# Designing a minibinder for a cyanobacterial GAF domain

The target is a GAF domain-containing protein from Cyanophyceae. The surface covered by the binder is largely helical, with exposed aromatic and aliphatic side chains set among glutamines and asparagines.

Target sequence: MLEQVCEETEWEYGEVWLPKTDTILELDPAWYISSQVRTNRQVAWAQFRYCSENFILHLGEGLPGRVWETQTSEWIADVSTQPESYFLRNQIAKAFGAKAGFGMLVSERNVQAIFVFFMSKIQKRDMELIATTTTILKDFR

The starting binder has 67 residues and three helices: QRLRKLSPEELEELEEEAEAAFERFARAVLSSGSSASAFFRRGGGSVEEALERAREQTREYLEQYAD

The two are predicted to dock like this:
């Protein structure tokens, strides 16, 4: 799913957060970097991922935590300019070039997963890109 | 996924760029007191040990591009 999204859309990096308790999200080992970006961007995404592995999020905390709490997708045009209280990883976004971000929840058989994607350019909410991403994530069989 | 293989020179340049980026990140985070500074205290080690672990992580990631 992450691979298909990143290879068929403009998303450059994808990750998954899973509820581990009623209030804690943990970063799942699954992640993907698009093969369509230059290698130096791929390395920067790997650095972003490495730093991200140190974060645990709570319900309502950060982009993934708010998607979980509201059960509603969220688009941020540039995560690197958000205050830490809104995007906990703002400093690693600044350092490694994460800009536009999008989070959405997928539920299947009482299992919830929060998918999060980033790209390296600032971009306002893109309804066509959201629709394509949603179709890929919810039409996997 | 198709991966392009890189020369030793290309790998070295990428490793140097990655190290420089991580050092800038460390400087910014430690000077500002960001909660991301916890990254450098993981495992109870020093900042220099955290930088070395980051170099090793980059090296391991780059192995997929090596011959």

All structures and binding effects here are inferred by computation rather than observed in experiments. Edits always refer to the binder, and three-letter residues belong to the target unless marked otherwise. Each variant is made from and compared with the running best, initially the starting design.

## Variant 1

Problem: In helix 3, binder Thr58 grazes Gln47, while binder Tyr65 rests on Thr39 and hydrogen-bonds to Gln42. What do T58Q and Y65T do?

Solution: Predicted binding is greatly reduced, and no reliable pose emerges. Threonine may be too short to replace the tyrosine, though either edit could be responsible.

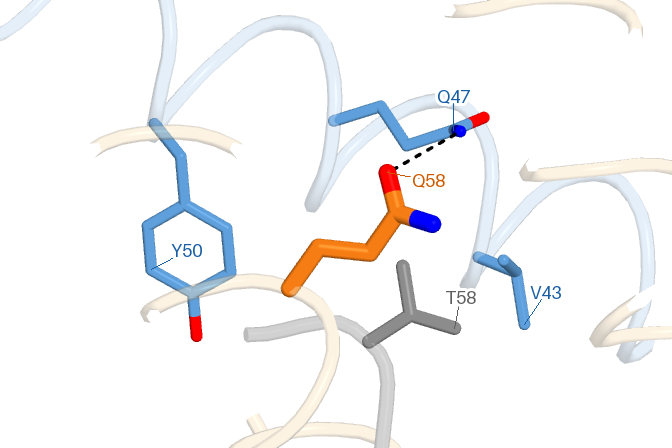
T58Q near target Val43, Gln47 and Tyr50, with the old side chain gray, the new one orange and target residues blue. Only one of the repeated predictions is pictured each time, with dashes for its possible hydrogen bonds; the text counts only contacts that most of the models share.

## Variant 2

Problem: In helix 1, binder Ala21 brushes Gln47 and Phe96, and binder Ala28 has no lasting contact. How do A21S and A28I fare?

Solution: The variant is a poorer predicted binder. Serine meets Phe96 and isoleucine grazes Gln91, which binder Val29 leaves. A hydroxyl may suit that aromatic neighbor poorly.

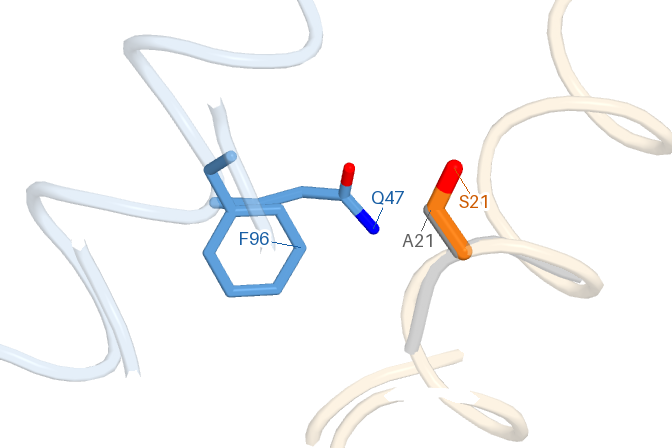
A21S beside target Gln47 and Phe96.

## Variant 3

Problem: Binder Phe25, in helix 1, nestles among Cys51, Gln91, Ile92, Ala95 and Phe96. Binder Ser34, in helix 2, hydrogen-bonds to Glu84. What follows from F25Q and S34A?

Solution: Predicted binding is reduced. Glutamine keeps only Ile92, Ala95 and Phe96, and alanine loses the hydrogen bond. Poorer filling of a greasy pocket and the missing hydroxyl may both contribute.

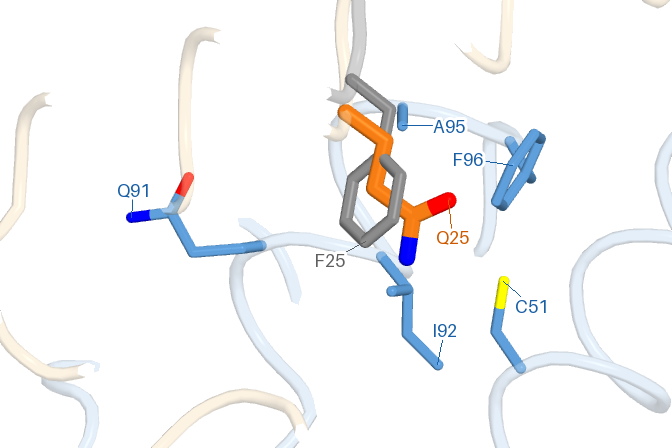
F25Q among target Cys51, Gln91, Ile92, Ala95 and Phe96.

## Variant 4

Problem: In helix 3, binder Arg53 skims Tyr50, and binder Tyr61 covers Trp31, Ile33, Val43 and Ala46. What about R53E with Y61L?

Solution: The pair is predicted to be tolerated, but is not kept. Glutamate makes no steady contact, and leucine retains only Val43. New contacts elsewhere, including a hydrogen bond from binder Glu17 to Asn40, may compensate.

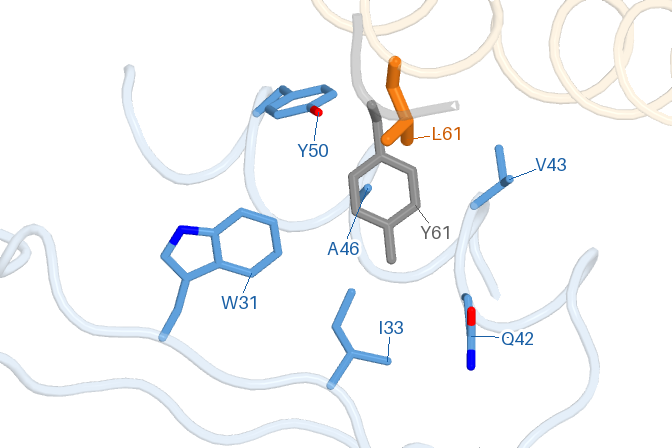
Y61L with target Trp31, Ile33, Val43 and Ala46.

## Variant 5

Problem: Binder Phe22, in helix 1, lies against Cys51 and Phe96. Binder Ala38, in helix 2, has no steady partner. How do F22Y and A38L affect the design?

Solution: Predicted binding is improved, making this the running best. Tyrosine contacts Gln47 and Phe96, leucine reaches Phe55, and binder Gln57 gains a hydrogen bond to Glu53. Broader packing may help, but neither edit is tested alone.

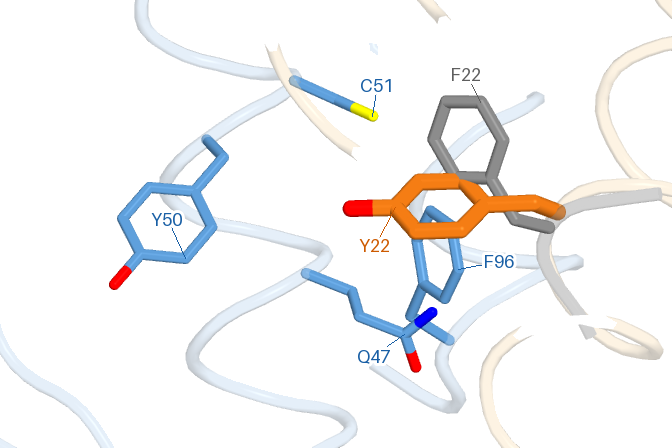
F22Y with target Gln47, Tyr50, Cys51 and Phe96.

## Variant 6

Problem: Binder Glu17, in helix 1, grazes Asn40, while binder Ser37 has no regular contact. What do E17Q and S37D change?

Solution: Predicted binding is essentially unchanged, as are the contacts, so the running best stays. Charge probably matters little at these peripheral positions.

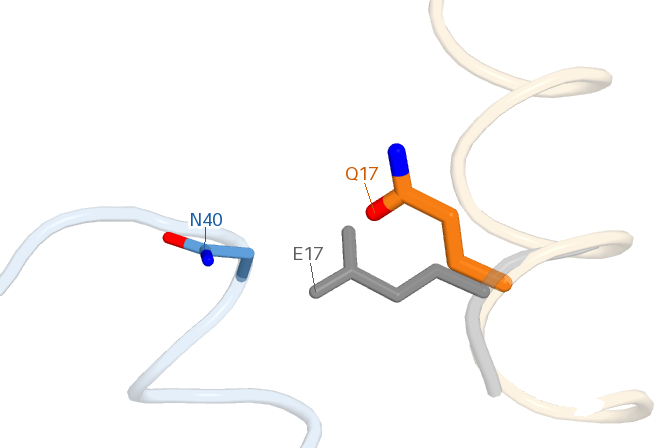
E17Q beside target Asn40.

## Variant 7

Problem: The backbone of binder Ala18, in helix 1, hydrogen-bonds to Gln47. Binder Ser34 now only brushes Glu84 and Gln91. How do A18Y and S34Q fare?

Solution: They are predicted to be severely damaging. Tyrosine keeps the backbone bond and adds packing against Val43 and Gln47, while glutamine grazes Glu84. These contacts do not explain the loss.

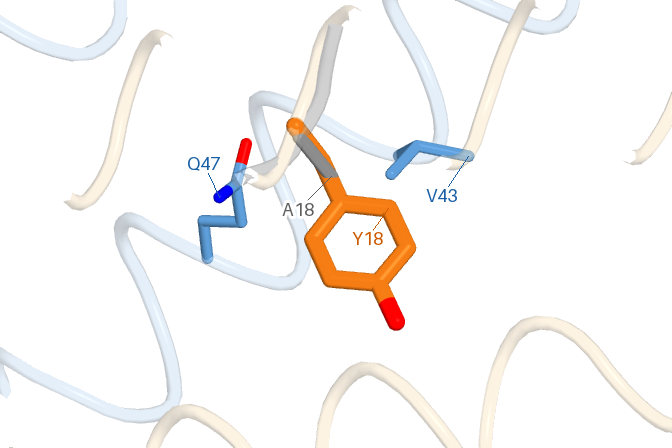
A18Y beside target Val43 and Gln47.

## Variant 8

Problem: Binder Gln1, in the opening loop, skims Ile33, and binder Ala18 bonds to Gln47. What follows from Q1S and A18H?

Solution: This is a much poorer predicted binder. Serine loses contact, while histidine adds packing and another hydrogen bond with Gln47. Burying a polar ring might cost more than those contacts repay.

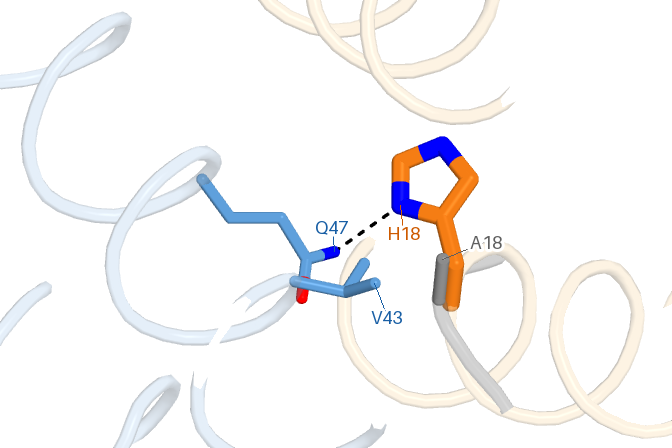
A18H beside target Val43 and Gln47.

## Variant 9

Problem: Binder Arg42, in a loop, leans on Asn54, which binder Ala50 lightly touches from helix 3. What do R42Y and A50K do?

Solution: Predicted binding is about the same, and neither is kept. Tyrosine meets Ile56 and forms a backbone hydrogen bond with Asn54, against which lysine packs. The exchange appears roughly even.

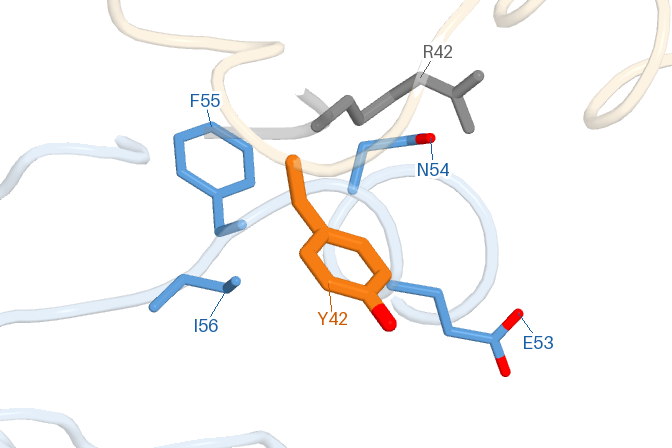
R42Y near target Glu53, Asn54, Phe55 and Ile56.

## Variant 10

Problem: Binder Ala18 bonds to Gln47, and binder Leu62, in helix 3, rests on Val43. What about A18F with L62V?

Solution: The pair is predicted to be tolerated, without replacing the running best. Both new residues contact Val43, and the backbone bond survives. Phenylalanine may be easier to bury than tyrosine or histidine, or the smaller valine may make room.

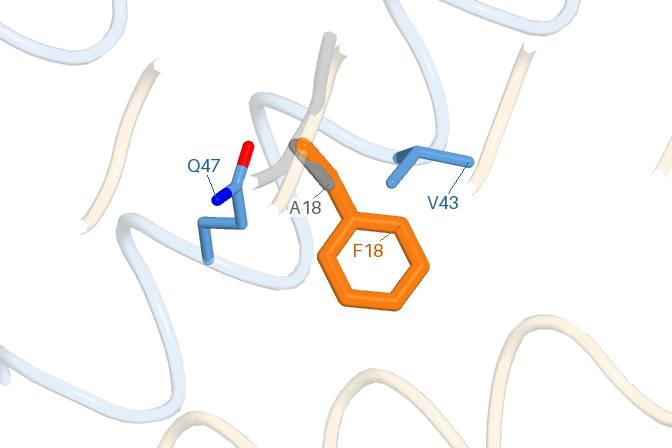
A18F beside target Val43 and Gln47.

## Variant 11

Problem: Binder Glu17 brushes Asn40, and binder Leu62 contacts Val43. How do E17P and L62Y fare?

Solution: Predicted binding is sharply reduced, with no dependable pose. Proline lacks the backbone amide hydrogen that helices use and may disrupt helix 1, while tyrosine may crowd Val43.

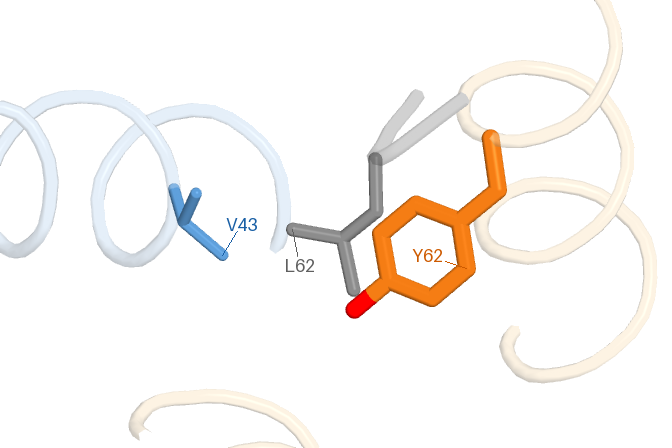
L62Y beside target Val43.

## Variant 12

Problem: Binder Leu3, in the opening loop, grazes Gln42. Binder Gln57, in helix 3, lies on Tyr50 and hydrogen-bonds to Glu53. What do L3N and Q57W do?

Solution: They are predicted to be damaging. Asparagine has no steady partner. Tryptophan covers Ala46 and Tyr50 but loses the Glu53 bond, and binder Tyr61 leaves Tyr50, perhaps displaced by the large ring.

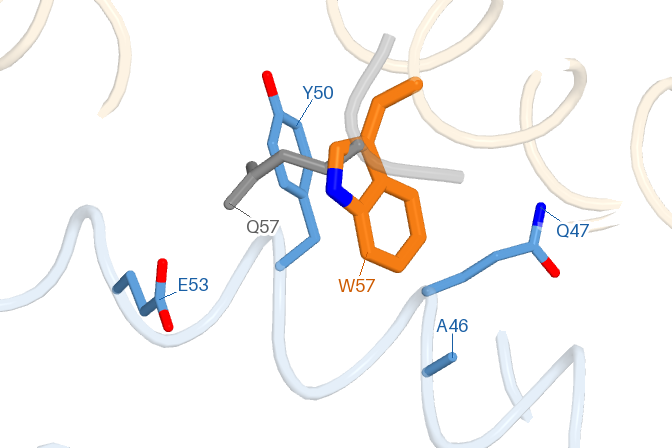
Q57W with target Ala46, Gln47, Tyr50 and Glu53.

## Variant 13

Problem: Binder Leu38 sits against Phe55, and binder Arg53 skims Asn54. What follows from L38Q and R53H?

Solution: Predicted binding is effectively unchanged, and the running best stands. Glutamine only brushes Glu84, and histidine makes no lasting contact. The leucine's packing against Phe55 therefore seems dispensable.

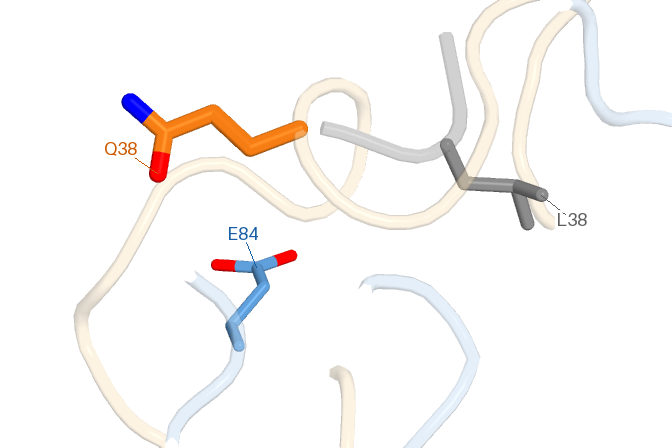
L38Q near target Glu84, with the old binder laid onto the new pose.

## Variant 14

Problem: Binder Leu3 grazes Gln42, and binder Ala54, in helix 3, rests on Tyr50. How do L3F and A54V fare?

Solution: This better predicted binder becomes the running best. Valine spans Tyr50 and Cys51, while phenylalanine has no steady contact. Binder Thr58 gains packing against Gln47, and binder Tyr22 leaves Gln47 and Phe96. Valine plausibly fills a small nonpolar gap, although its effect is not isolated.

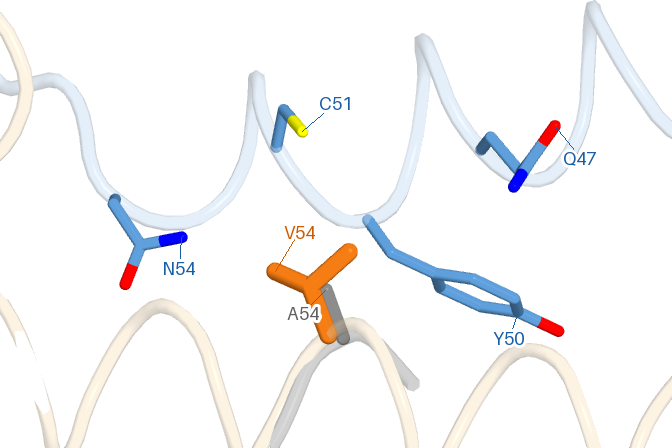
A54V with target Gln47, Tyr50, Cys51 and Asn54.

## Variant 15

Problem: Binder Arg4, in the opening loop, has no regular partner, and binder Gln57 engages Tyr50 and Glu53. What about R4P with Q57K?

Solution: The edits are predicted to be tolerated, but are not kept. Proline skims Thr39. Lysine retains Tyr50 and forms a salt bridge with Glu53, probably a fair substitute for the hydrogen bond.

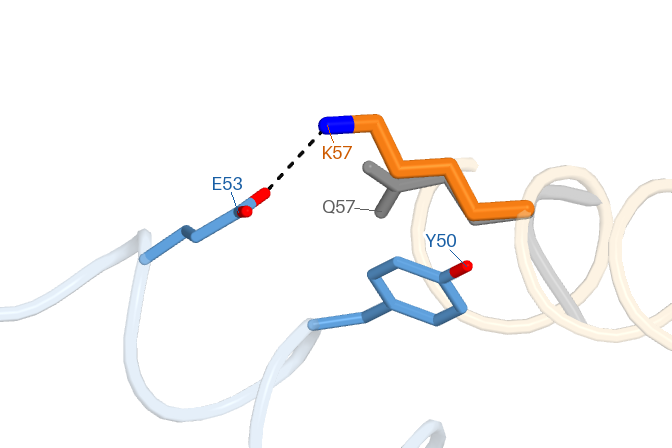
Q57K beside target Tyr50 and Glu53.

## Variant 16

Problem: Binder Gln57 contacts Tyr50 and Glu53, and binder Leu62 meets Val43. What do Q57D and L62S do?

Solution: Predicted binding is greatly reduced, and the binder cannot be placed with confidence. Aspartate may repel Glu53, while serine probably sacrifices nonpolar packing.

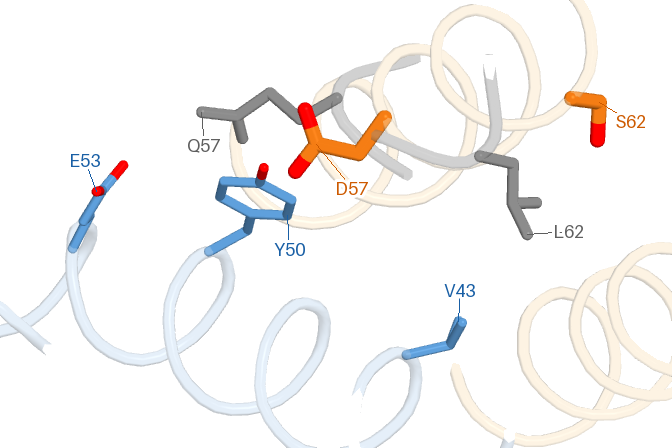
Q57D and L62S near target Val43, Tyr50 and Glu53, with the variant laid onto the earlier design's pose.

## Variant 17

Problem: Starting from those same contacts, how do Q57K and L62I fare?

Solution: Predicted binding is about level, so the running best remains. Lysine contacts Tyr50 and pairs with Glu53, and isoleucine holds Val43, though binder Ser35 loses its bond to Glu84. Both edits seem to preserve the chemistry their partners need.

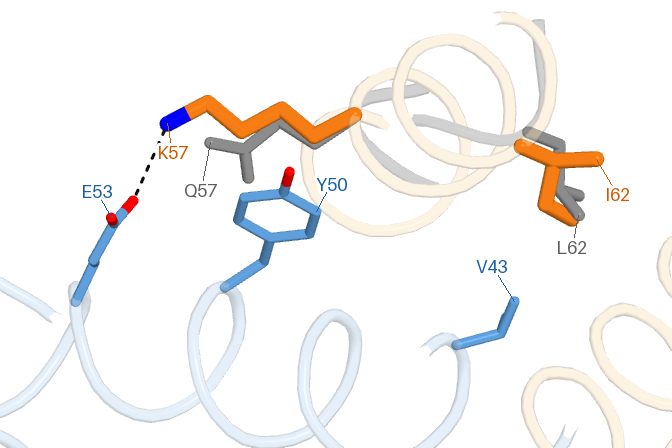
Q57K and L62I near target Val43, Tyr50 and Glu53.

## Variant 18

Problem: Binder Arg42 now contacts Asn54 and Ile56, with a backbone hydrogen bond to Asn54. Binder Tyr61 covers Val43, Ala46 and Tyr50. What follows from R42L and Y61M?

Solution: The result is a poorer predicted binder. Methionine keeps the tyrosine's partners, while leucine retains only packing against Asn54. The loop's lost contacts may be responsible, though methionine could also contribute.

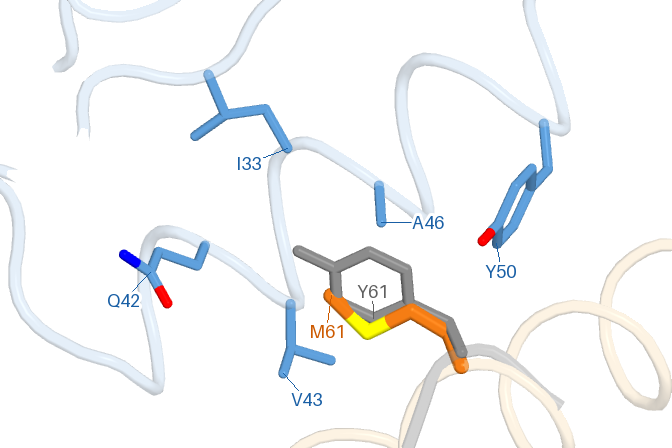
Y61M with target Val43, Ala46 and Tyr50.

## Variant 19

Problem: Binder Ala18 bonds to Gln47, and binder Tyr61 lies across Val43, Ala46 and Tyr50. What do A18L and Y61I do?

Solution: They are predicted to be highly damaging, leaving no trustworthy pose. These branched side chains may fit poorly together near Val43, but there are no contacts to confirm this.

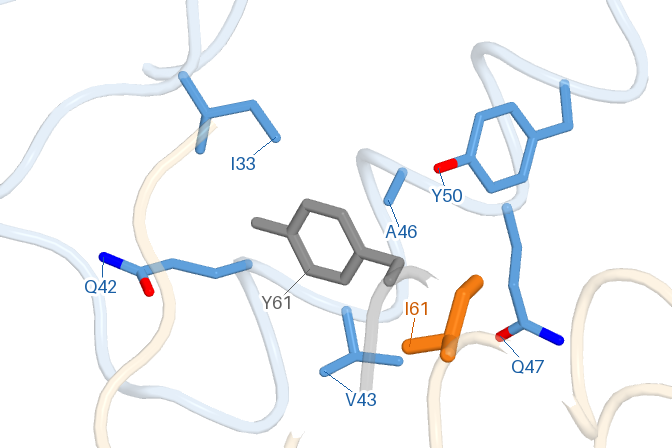
Y61I with target Val43, Ala46, Gln47 and Tyr50.

## What this target wants

The overall best predicted binder is variant 14, carrying L3F, F22Y, A38L and A54V: QRFRKLSPEELEELEEEAEAAYERFARAVLSSGSSASLFFRRGGGSVEEALERVREQTREYLEQYAD

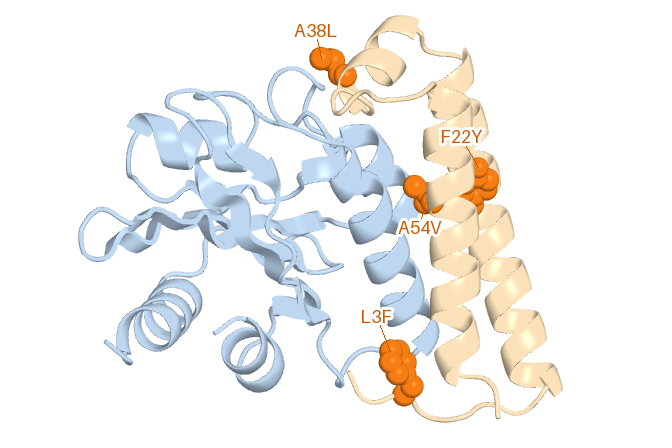
The final complex, with the target pale blue, the binder pale orange and side chains that differ from the start as orange spheres.

The predictions favor a nonpolar center. Binder Phe25 fills the pocket around Ile92 and Phe96, binder Phe39 covers Cys51, Phe55 and Ile92, and compact binder Val54 meets Tyr50 and Cys51. Binder Leu14, Tyr61 and Leu62 surround Val43, with valine or isoleucine also tolerated at position 62 in the pairs tried.

Around this center, they favor glutamine or lysine at binder position 57 facing Glu53, binder Tyr65 reaching Thr39 and Gln42, and a loop whose backbone bonds to Asn54. Alanine is the safest choice at binder position 18, where phenylalanine alongside L62V is the only tolerated replacement tried.

Because the edits come in pairs, the warnings are inferences. The predictions argue against polar replacements at binder positions 21 and 25, aspartate or tryptophan at 57, serine or tyrosine at 62, a short side chain at 65, and proline within helix 1.